# Mutating a nanobody against a Kocuria ImmA/IrrE family metallo-endopeptidase

The site on this Kocuria ImmA/IrrE family metallo-endopeptidase poses a mixed chemical problem. Its strands present hydrophobic and aromatic side chains, while nearby loops carry charges of both signs. A binder must cover the nonpolar surface without leaving buried polar groups unpaired. All structures and effects on binding described here were computed, and none was measured.

Target sequence, possibly one domain of the protein: MFGPWAITHERGIEVIRLPLRHLSGYTDGRRIWLDQHLTATEARCTLTHELIHLARGHDQHQPPAVEDRVRADTARLLVPWAAITAQAGSQLNTWHLA

Starting nanobody sequence: QVQLQESGGGLVQPGGSLRLSCAASGDISGIAYVGWYRQAPGHQRELVAVKLSDRFTEYTESVKGRFTISRDNARKMVYLQMNSLKPEDTAVYYCNAGRPRAGSEYGYNIQYWGQGTQVTVSS

The two are predicted to dock like this:
């Protein structure tokens, strides 16, 4: 299973939990900030989303089409095809643009 | 390793302004965010403003448009400009900063807090 926390440790990416009001996560291209109130599942999803932004060199707000692609790629990493097929209509809906 | 000291609190009439200052000492190079919290009697400490980067600042809704957080790294200062003050802004205000904890999973951080400065808005 994809492990976003292991990637942060392996790559030396700093992740900081704090209260955020309008976002679940944020990246400036170097660090990742996550809302401290996310559940473990929400944090895993949000962290994966921010890691994809970081891997693609995004260090600021991205257009909606780019965000849609990042959300889709996040789902492909976290929700295996077999699980998606078995649960028809499952969606990731807990992360936000950083 | 980091110490924070607030100043600038006091008594002010509704509609007035105050600027809170927070002096940091020690090694601030790893600080990943700065912020202001407040606590009124009988309430939990609540976030007022947070600054993650030059491009990201967030405010609790009740202070948006009235309060401005800023940071001066050369002087090791954090500020909270508070305009159009209301009686419900009465609280002890705390300066806050955080940095990543080395080796931490799940994003736990080391936080630093000032001792607080009282702001009282009353006629």
């Amino acid at each position: 299973m994809f492990g976003p926390w292991a990637i942060t440790h392996e790559r030396g990416i700093e992740v900081i939990r704090l209260p955020l009001r309008h976002l679940s996560g944020y990246t400036d291209g170097r660090r990742i900030w996550l809302d401290q109130h996310l559940t473990a599942t929400e944090a895993r999803c949000t962290l994966t989303h921010e890691l994809i932004h970081l891997a693609r060199g995004h260090d600021q707000h991205q257009p909606p089409a780019v965000e849609d692609r990042v959300r889709a790629d996040t789902a492909r990493l976290l929700v295996p095809w077999a699980a998606i097929t078995a649960q028809a209509g499952s969606q990731l809906n807990t992360w936000h643009l950083a | 390793q980091v110490q924070l000291q607030e100043s600038g609190g006091g008594l002010v009439q509704p509609g007035g302004s105050l600027r809170l200052s927070c002096a940091a000492s020690g090694d601030i190079s790893g600080i990943a965010y700065v912020g202001w919290y407040r606590q009124a009697p009988g309430h939990q400490r609540e976030l007022v403003a947070v600054k993650l980067s030059d491009r990201f600042t967030e405010y609790t809704e009740s202070v948006k448009g009235r309060f401005t957080i800023s940071r001066d790294n050369a002087r090791k200062m954090v500020y909270l400009q508070m305009n159009s003050l209301k009686p419900e802004d009465t609280a002890v205000y705390y300066c806050n900063a955080g940095r990543p904890r080395a080796g931490s999973e799940y994003g736990y951080n080391i936080q630093y807090w000032g001792q607080g400065t009282q702001v009282t808005v009353s006629s």

Residues are numbered sequentially along each chain, without an antibody numbering scheme. Each trial was made from the best design so far and compared with it.

## Trial 1: P100I

P100I, in CDR3, was predicted to destabilize the complex. The proline had packed against target E14 and I16, whereas the variant could not be docked with confidence. A branched side chain may fit poorly here, or the loop may have missed proline's rigidity. The starting design was retained.

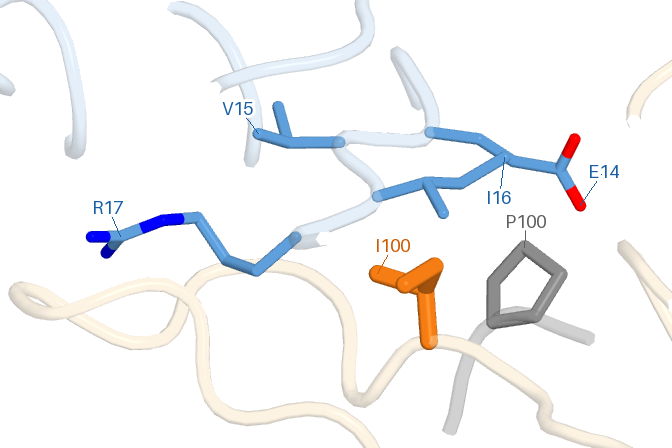
P100I near target E14, V15 and I16, with the old side chain in gray, the new one in orange and target residues in blue. Each close-up shows one of several predicted models, with close polar atoms joined by dashes; the text counts only contacts that most of the models share.

## Trial 2: Y33W, F56H and Y106G

The modelled interface deteriorated with Y33W, F56H and Y106G, one in each CDR. Y33 had rested on target I16 and L18, F56 on target L23 and Y26, and Y106 on target W5. No reliable binding mode emerged, and the loss could not be traced to one aromatic position. All three mutations were dropped.

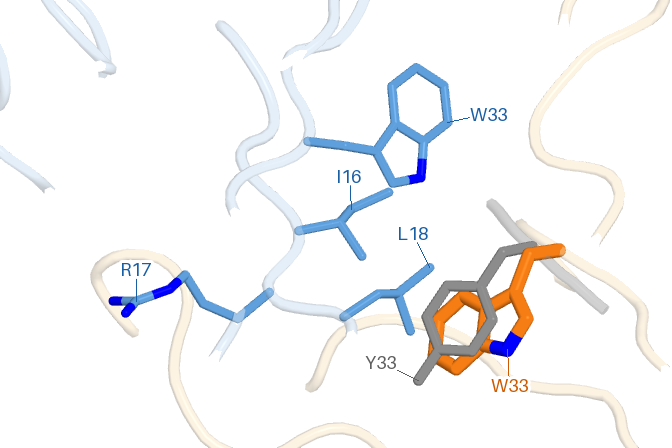
Y33W beside target I16, L18 and W33.

## Trial 3: F56L

F56L, in CDR2, gave a predicted loss and was discarded. The phenylalanine had lain against target L23 and Y26, but the leucine variant had no dependable placement. Since leucine is also hydrophobic, the ring's size or flat face probably mattered.

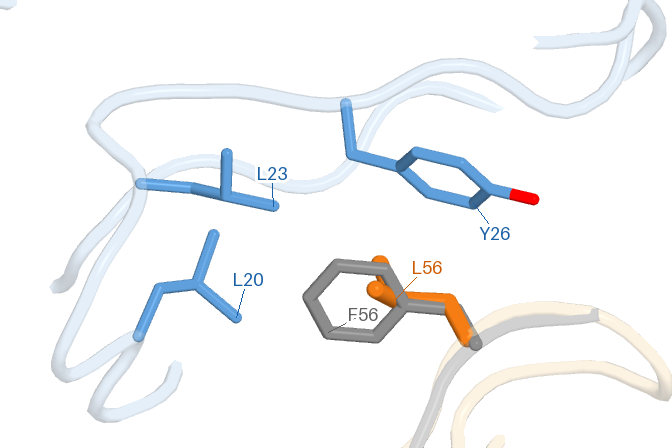
F56L beside target L20, L23 and Y26.

## Trial 4: R55Y

The CDR2 mutation R55Y was predicted to destabilize the complex. The arginine had hydrogen-bonded to the backbone of target D59 and packed against Q60. Tyrosine, neutral and less flexible, may have been unable to serve this polar loop. The variant's position was uncertain, and R55 stayed.

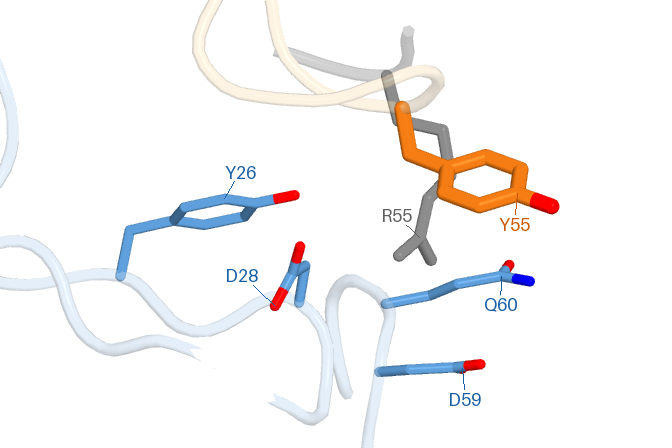
R55Y near target D28, D59 and Q60.

## Trial 5: Y106H

Y106H, in CDR3, left the modelled interface about as favorable as before. Histidine preserved the packing on target W5, although the backbone hydrogen bond to target R17 disappeared. A smaller ring apparently sufficed against the tryptophan, but the mutation was not adopted.

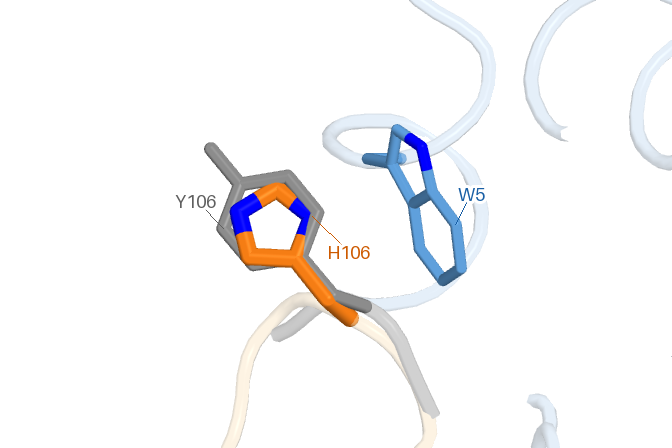
Y106H beside target W5.

## Trial 6: L52W, E58P and E105Y

A predicted loss followed L52W and E58P in CDR2 with E105Y in CDR3. L52 had nestled against target L18, Y26 and W33, E58 had hydrogen-bonded to the backbone of target R21 and H22, and E105 had only grazed target W5. Tryptophan might crowd the first site, and proline cannot make glutamate's bonds. No trustworthy complex was obtained to separate these explanations, and the set was dropped.

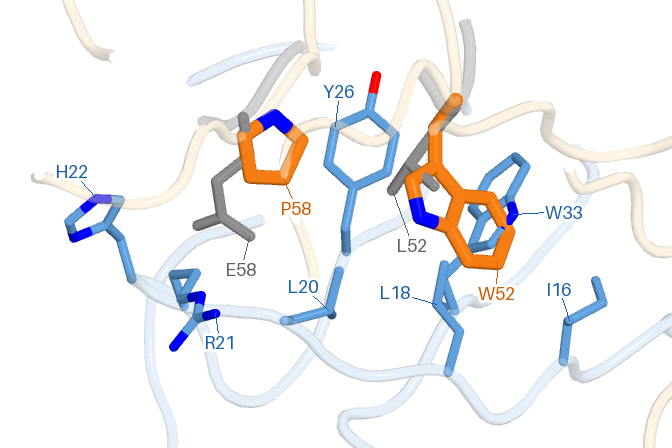
L52W and E58P, overlaid on the earlier pose, near target L18, R21, H22, Y26 and W33.

## Trial 7: E58D, P100H and E105P

With E58D in CDR2 and P100H and E105P in CDR3, the modelled interface improved greatly. The shorter D58 packed against and hydrogen-bonded to target H22, giving up glutamate's contacts with L20 and R21. H100 still touched target E14, lost the packing on I16, and added a hydrogen bond to the backbone of V15. P105 made no lasting contact.

The new bond to the strand and a stiffer CDR3 are plausible contributors, but no mutation was isolated. The three were carried forward together.

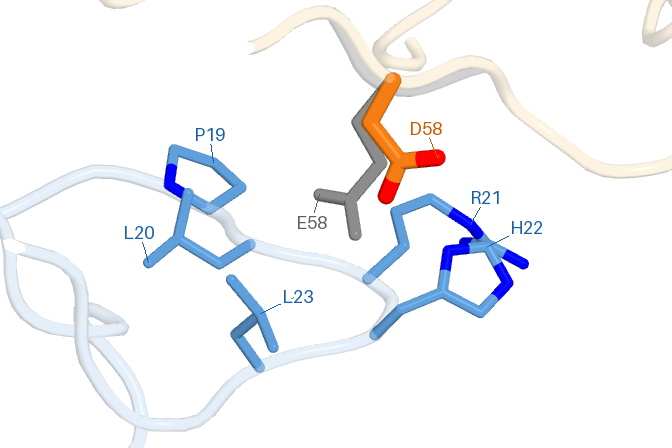
E58D near target L20, R21 and H22.

## Trial 8: F56P, Y106R and G107Q

F56P in CDR2, with Y106R and G107Q in CDR3, was predicted to destabilize the complex severely. The set removed the rings that met target L23, Y26 and W5, along with a glycine whose backbone paired with that of target R17. Any of these could explain why no convincing arrangement was found. None was kept.

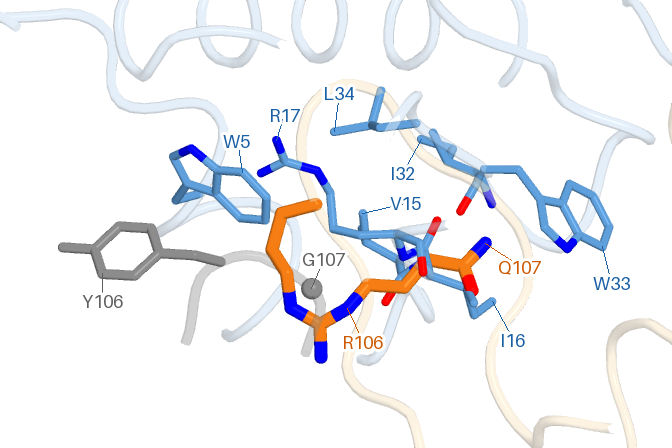
Y106R and G107Q, overlaid on the earlier pose, near target W5, V15, I16 and R17.

## Trial 9: N109R

N109R, in CDR3, produced a predicted gain. Like asparagine, arginine packed on target I16 and hydrogen-bonded to the backbone of R17, but it also reached L18 and bonded to Q36. Its long aliphatic stem and polar tip seem suited to a hydrophobic strand with polar partners nearby.

Elsewhere, binder H100 gained packing on target I16, binder S104 formed a backbone hydrogen bond to target H9, and binder Y106 lost its bond to target R17. This variant became the best design so far.

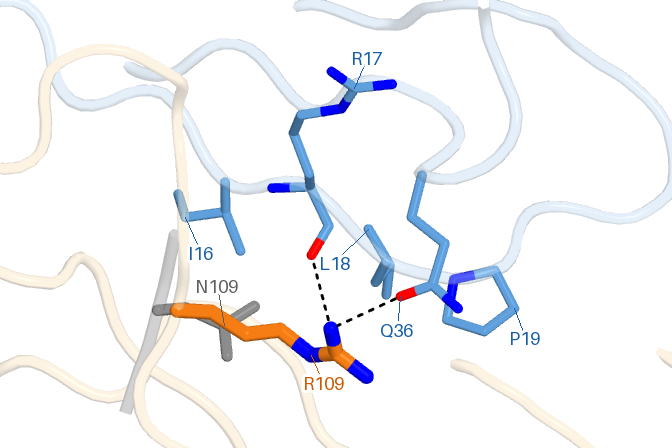
N109R among target I16, R17, L18 and Q36.

## Trial 10: D58E, R101D and Y108G

D58E in CDR2, with R101D and Y108G in CDR3, was predicted to stabilize the complex. Whereas aspartate had engaged only target H22, the restored glutamate packed on both R21 and H22 and hydrogen-bonded to their backbone. Position 101 had no persistent contact before or after, and G108 brushed target V15, where tyrosine had made no stable contact. The backbone bond to target H9 passed from binder S104 to P105.

Glutamate's longer reach may have helped, as may an adjustment of CDR3, but their shares are unknown. All three mutations were carried forward.

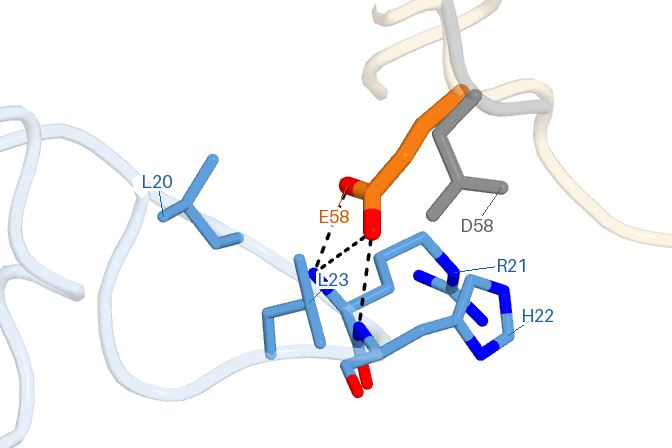
D58E near target R21, H22 and L23.

## Trial 11: F56E, E58R and P105I

The modelled interface deteriorated sharply with F56E and E58R in CDR2 and P105I in CDR3. The set put a charge where phenylalanine had covered target L23 and Y26, reversed the charge facing target R21, and replaced the proline whose backbone bonded to target H9. Either charge change could be costly, though the binder's placement was too uncertain to tell. The set was rejected.

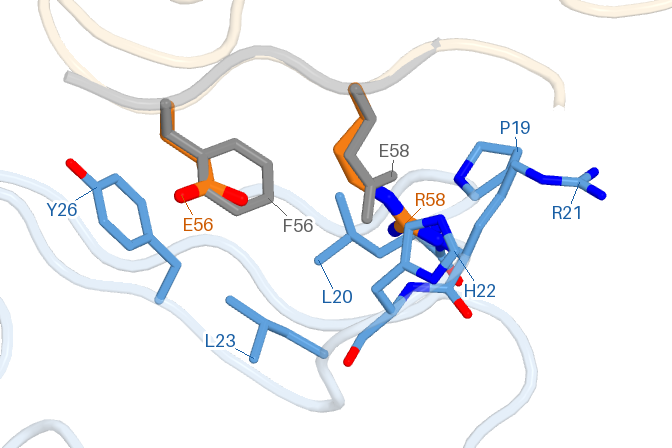
E58R and F56E, overlaid on the earlier pose, near target R21, H22, L23 and Y26.

## Trial 12: A32R

A32R, in CDR1, brought a large predicted loss. Alanine had packed against target I16 and R31, with a backbone hydrogen bond to target W33. Arginine probably lacked room and may have repelled R31. The variant did not dock reliably, and A32 remained.

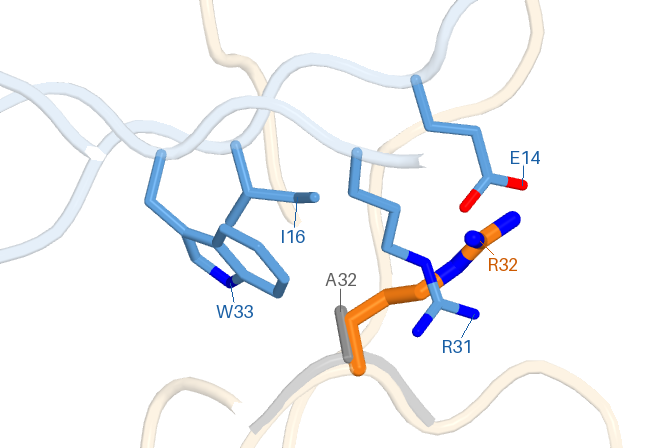
A32R, overlaid on the earlier pose, near target I16, R31 and W33.

## Trial 13: L52Y

L52Y, in CDR2, was predicted to destabilize the complex strongly. Leucine had fitted against target L18, Y26 and W33, while tyrosine yielded no credible binding mode. Its larger, rigid ring may not have suited the space among them. Leucine was retained.

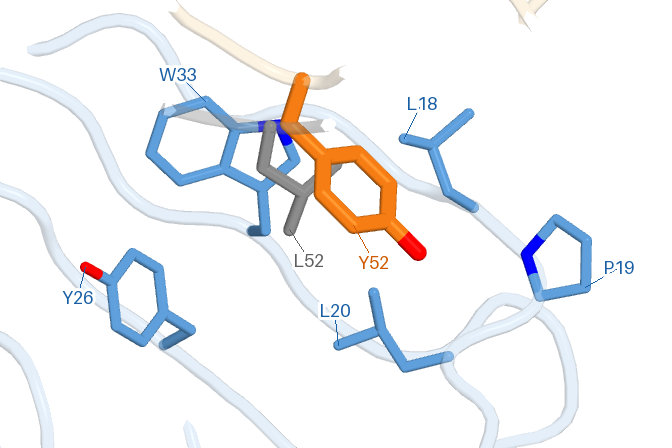
L52Y among target L18, Y26 and W33.

## Trial 14: R55F, E58L and P105G

A large predicted loss accompanied R55F and E58L in CDR2 with P105G in CDR3. In the best design so far, R55 formed a salt bridge with target D59 and a hydrogen bond to Q60, while E58 bonded to the backbone of target R21 and H22. Nonpolar side chains can supply none of these, and glycine may have loosened the loop near target H9. The complex was poorly defined, no single cause was identified, and the mutations were dropped.

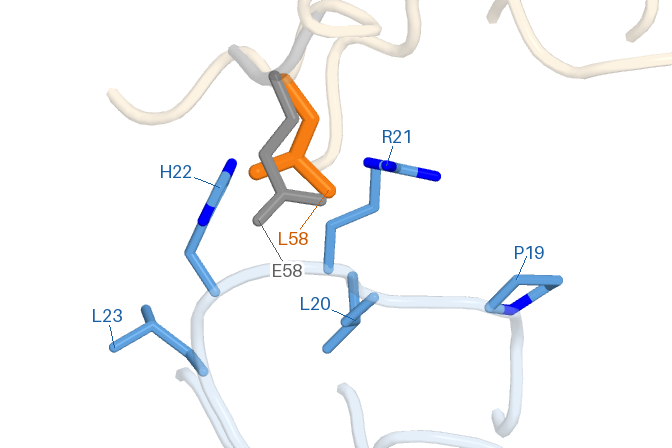
E58L, overlaid on the earlier pose, near target L20, R21 and H22.

## Trial 15: Y33V, L52E and G107L

Together, Y33V in CDR1, L52E in CDR2 and G107L in CDR3 made the modelled interface deteriorate markedly. Valine offered less surface to target I16 and L18, glutamate brought charge to the patch of target L18, Y26 and W33, and leucine added bulk at the backbone pairing with target R17. Each is a possible cause, and no secure placement was found. The set was discarded.

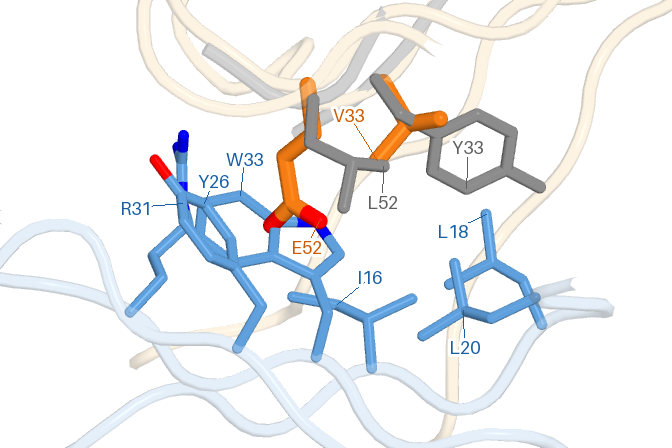
L52E and Y33V, overlaid on the earlier pose, near target I16, L18, Y26 and W33.

## Trial 16: I31T, A32P and Y59F

I31T and A32P in CDR1, with Y59F in CDR2, were predicted to destabilize the complex greatly. I31 had only lightly touched target R31, as had Y59 target R21 and H22, whereas A32 made a backbone hydrogen bond to target W33. Proline lacks an amide hydrogen and restricts the backbone, making A32P a suspect, though it was not tested alone. The variant's orientation was unresolved, and it was set aside.

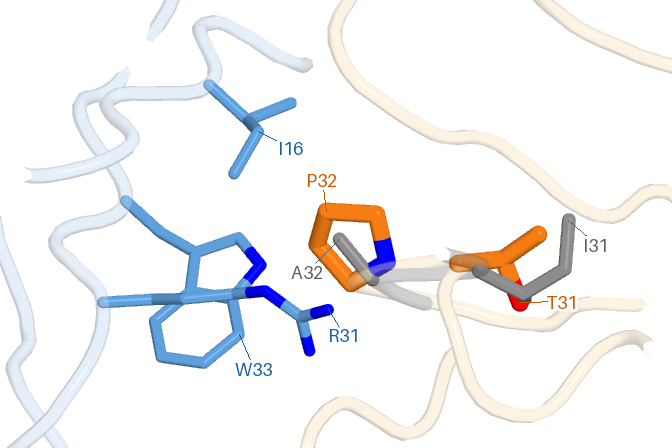
A32P and I31T, overlaid on the earlier pose, near target I16, R31 and W33.

## Trial 17: R55N

R55N, in CDR2, caused a large predicted loss and was not kept. Arginine had paired with target D59 and hydrogen-bonded to Q60, but the asparagine variant could not be positioned reliably. Together with R55Y, this suggested that hydrogen-bonding ability is insufficient without arginine's charge or reach.

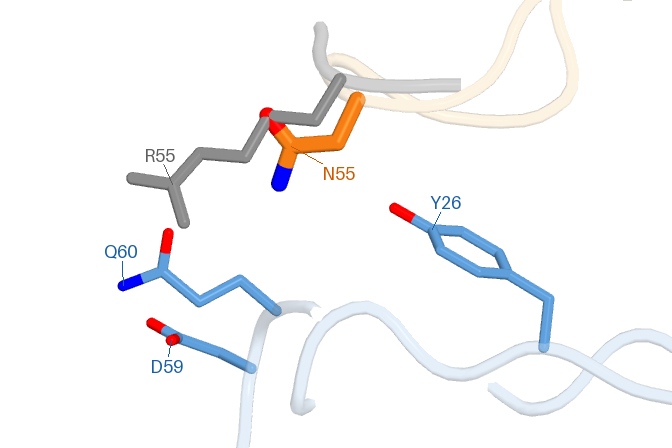
R55N, overlaid on the earlier pose, near target Y26, D59 and Q60.

## Trial 18: G107D

The modelled interface deteriorated severely with the CDR3 mutation G107D. Glycine had shared a backbone hydrogen bond with target R17. Although aspartate might in principle attract that arginine, no well-defined complex resulted. The close approach probably leaves little room for a side chain, or needs glycine's backbone freedom. G107 stayed.

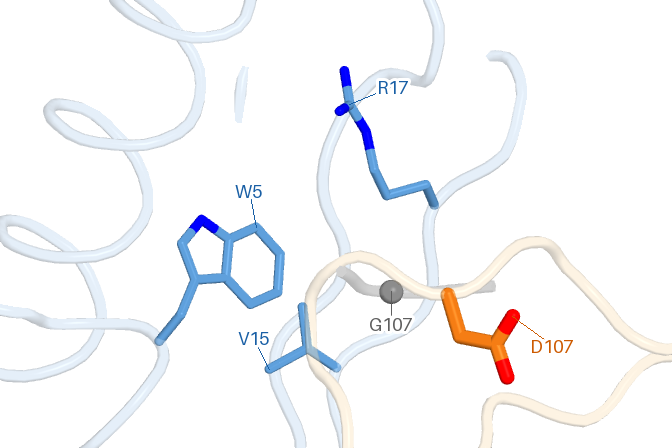
G107D, overlaid on the earlier pose, near target W5, V15 and R17.

## Trial 19: L52F

L52F, in CDR2, was predicted to destabilize the complex strongly and was rejected. Phenylalanine kept leucine's contacts with target L18, Y26 and W33 and added L20 and L23, but the nanobody sat in a different pose. The added contacts do not explain the loss. Since tyrosine also fared badly, the ring itself may have been incompatible with the original fit.

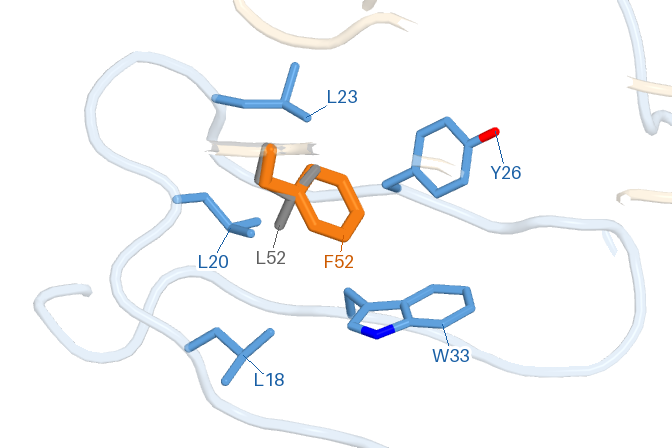
L52F, with the old binder overlaid on the new pose, among target L18, L20, L23, Y26 and W33.

## The resulting design

The best design overall came from trial 10. It carried P100H, R101D, E105P, Y108G and N109R, all in CDR3, with position 58 returned to glutamate. It represented a large predicted gain over the start, although confidence in its modelled interface was only moderate.

Final nanobody sequence: QVQLQESGGGLVQPGGSLRLSCAASGDISGIAYVGWYRQAPGHQRELVAVKLSDRFTEYTESVKGRFTISRDNARKMVYLQMNSLKPEDTAVYYCNAGRHDAGSPYGGRIQYWGQGTQVTVSS

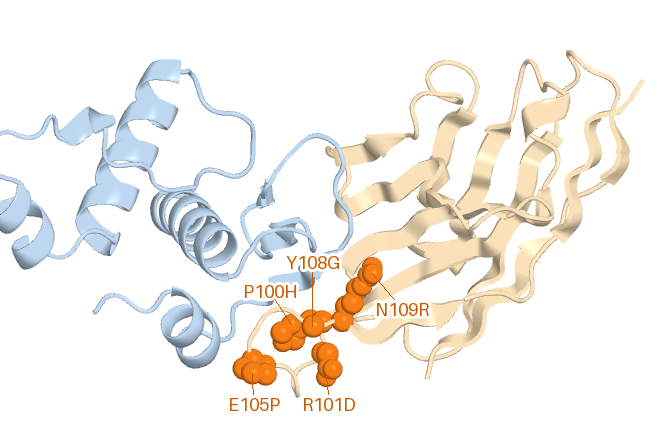
The final complex, with the target in pale blue, the nanobody in pale orange and side chains that differ from the start as orange spheres.

## What the predictions favor

The predictions favor closely fitted nonpolar side chains over target I16, L18, L23, Y26 and W33. On the binder, this means a small residue at 32, leucine at 52 and phenylalanine at 56, supported by Y33 and by a hydrogen bond from S53 to target Y26.

Along the target strand from V15 to L18, they favor backbone hydrogen bonds from CDR3. Glycine is preferred at 107 and arginine at 109, the one position where a lone mutation gave a predicted gain. H100 also bonds to this strand, but it arrived in a group, as did D101, P105 and G108. Either tyrosine or histidine at 106 can meet target W5.

At the target's loops, the models favor binder R55 opposite D59 and Q60, and an acidic residue at 58, probably glutamate, opposite R21 and H22. They argue against aromatic rings at 52, arginine at 32, aspartate at 107, isoleucine at 100, removing the ring at 56 and neutralizing the charge at 55.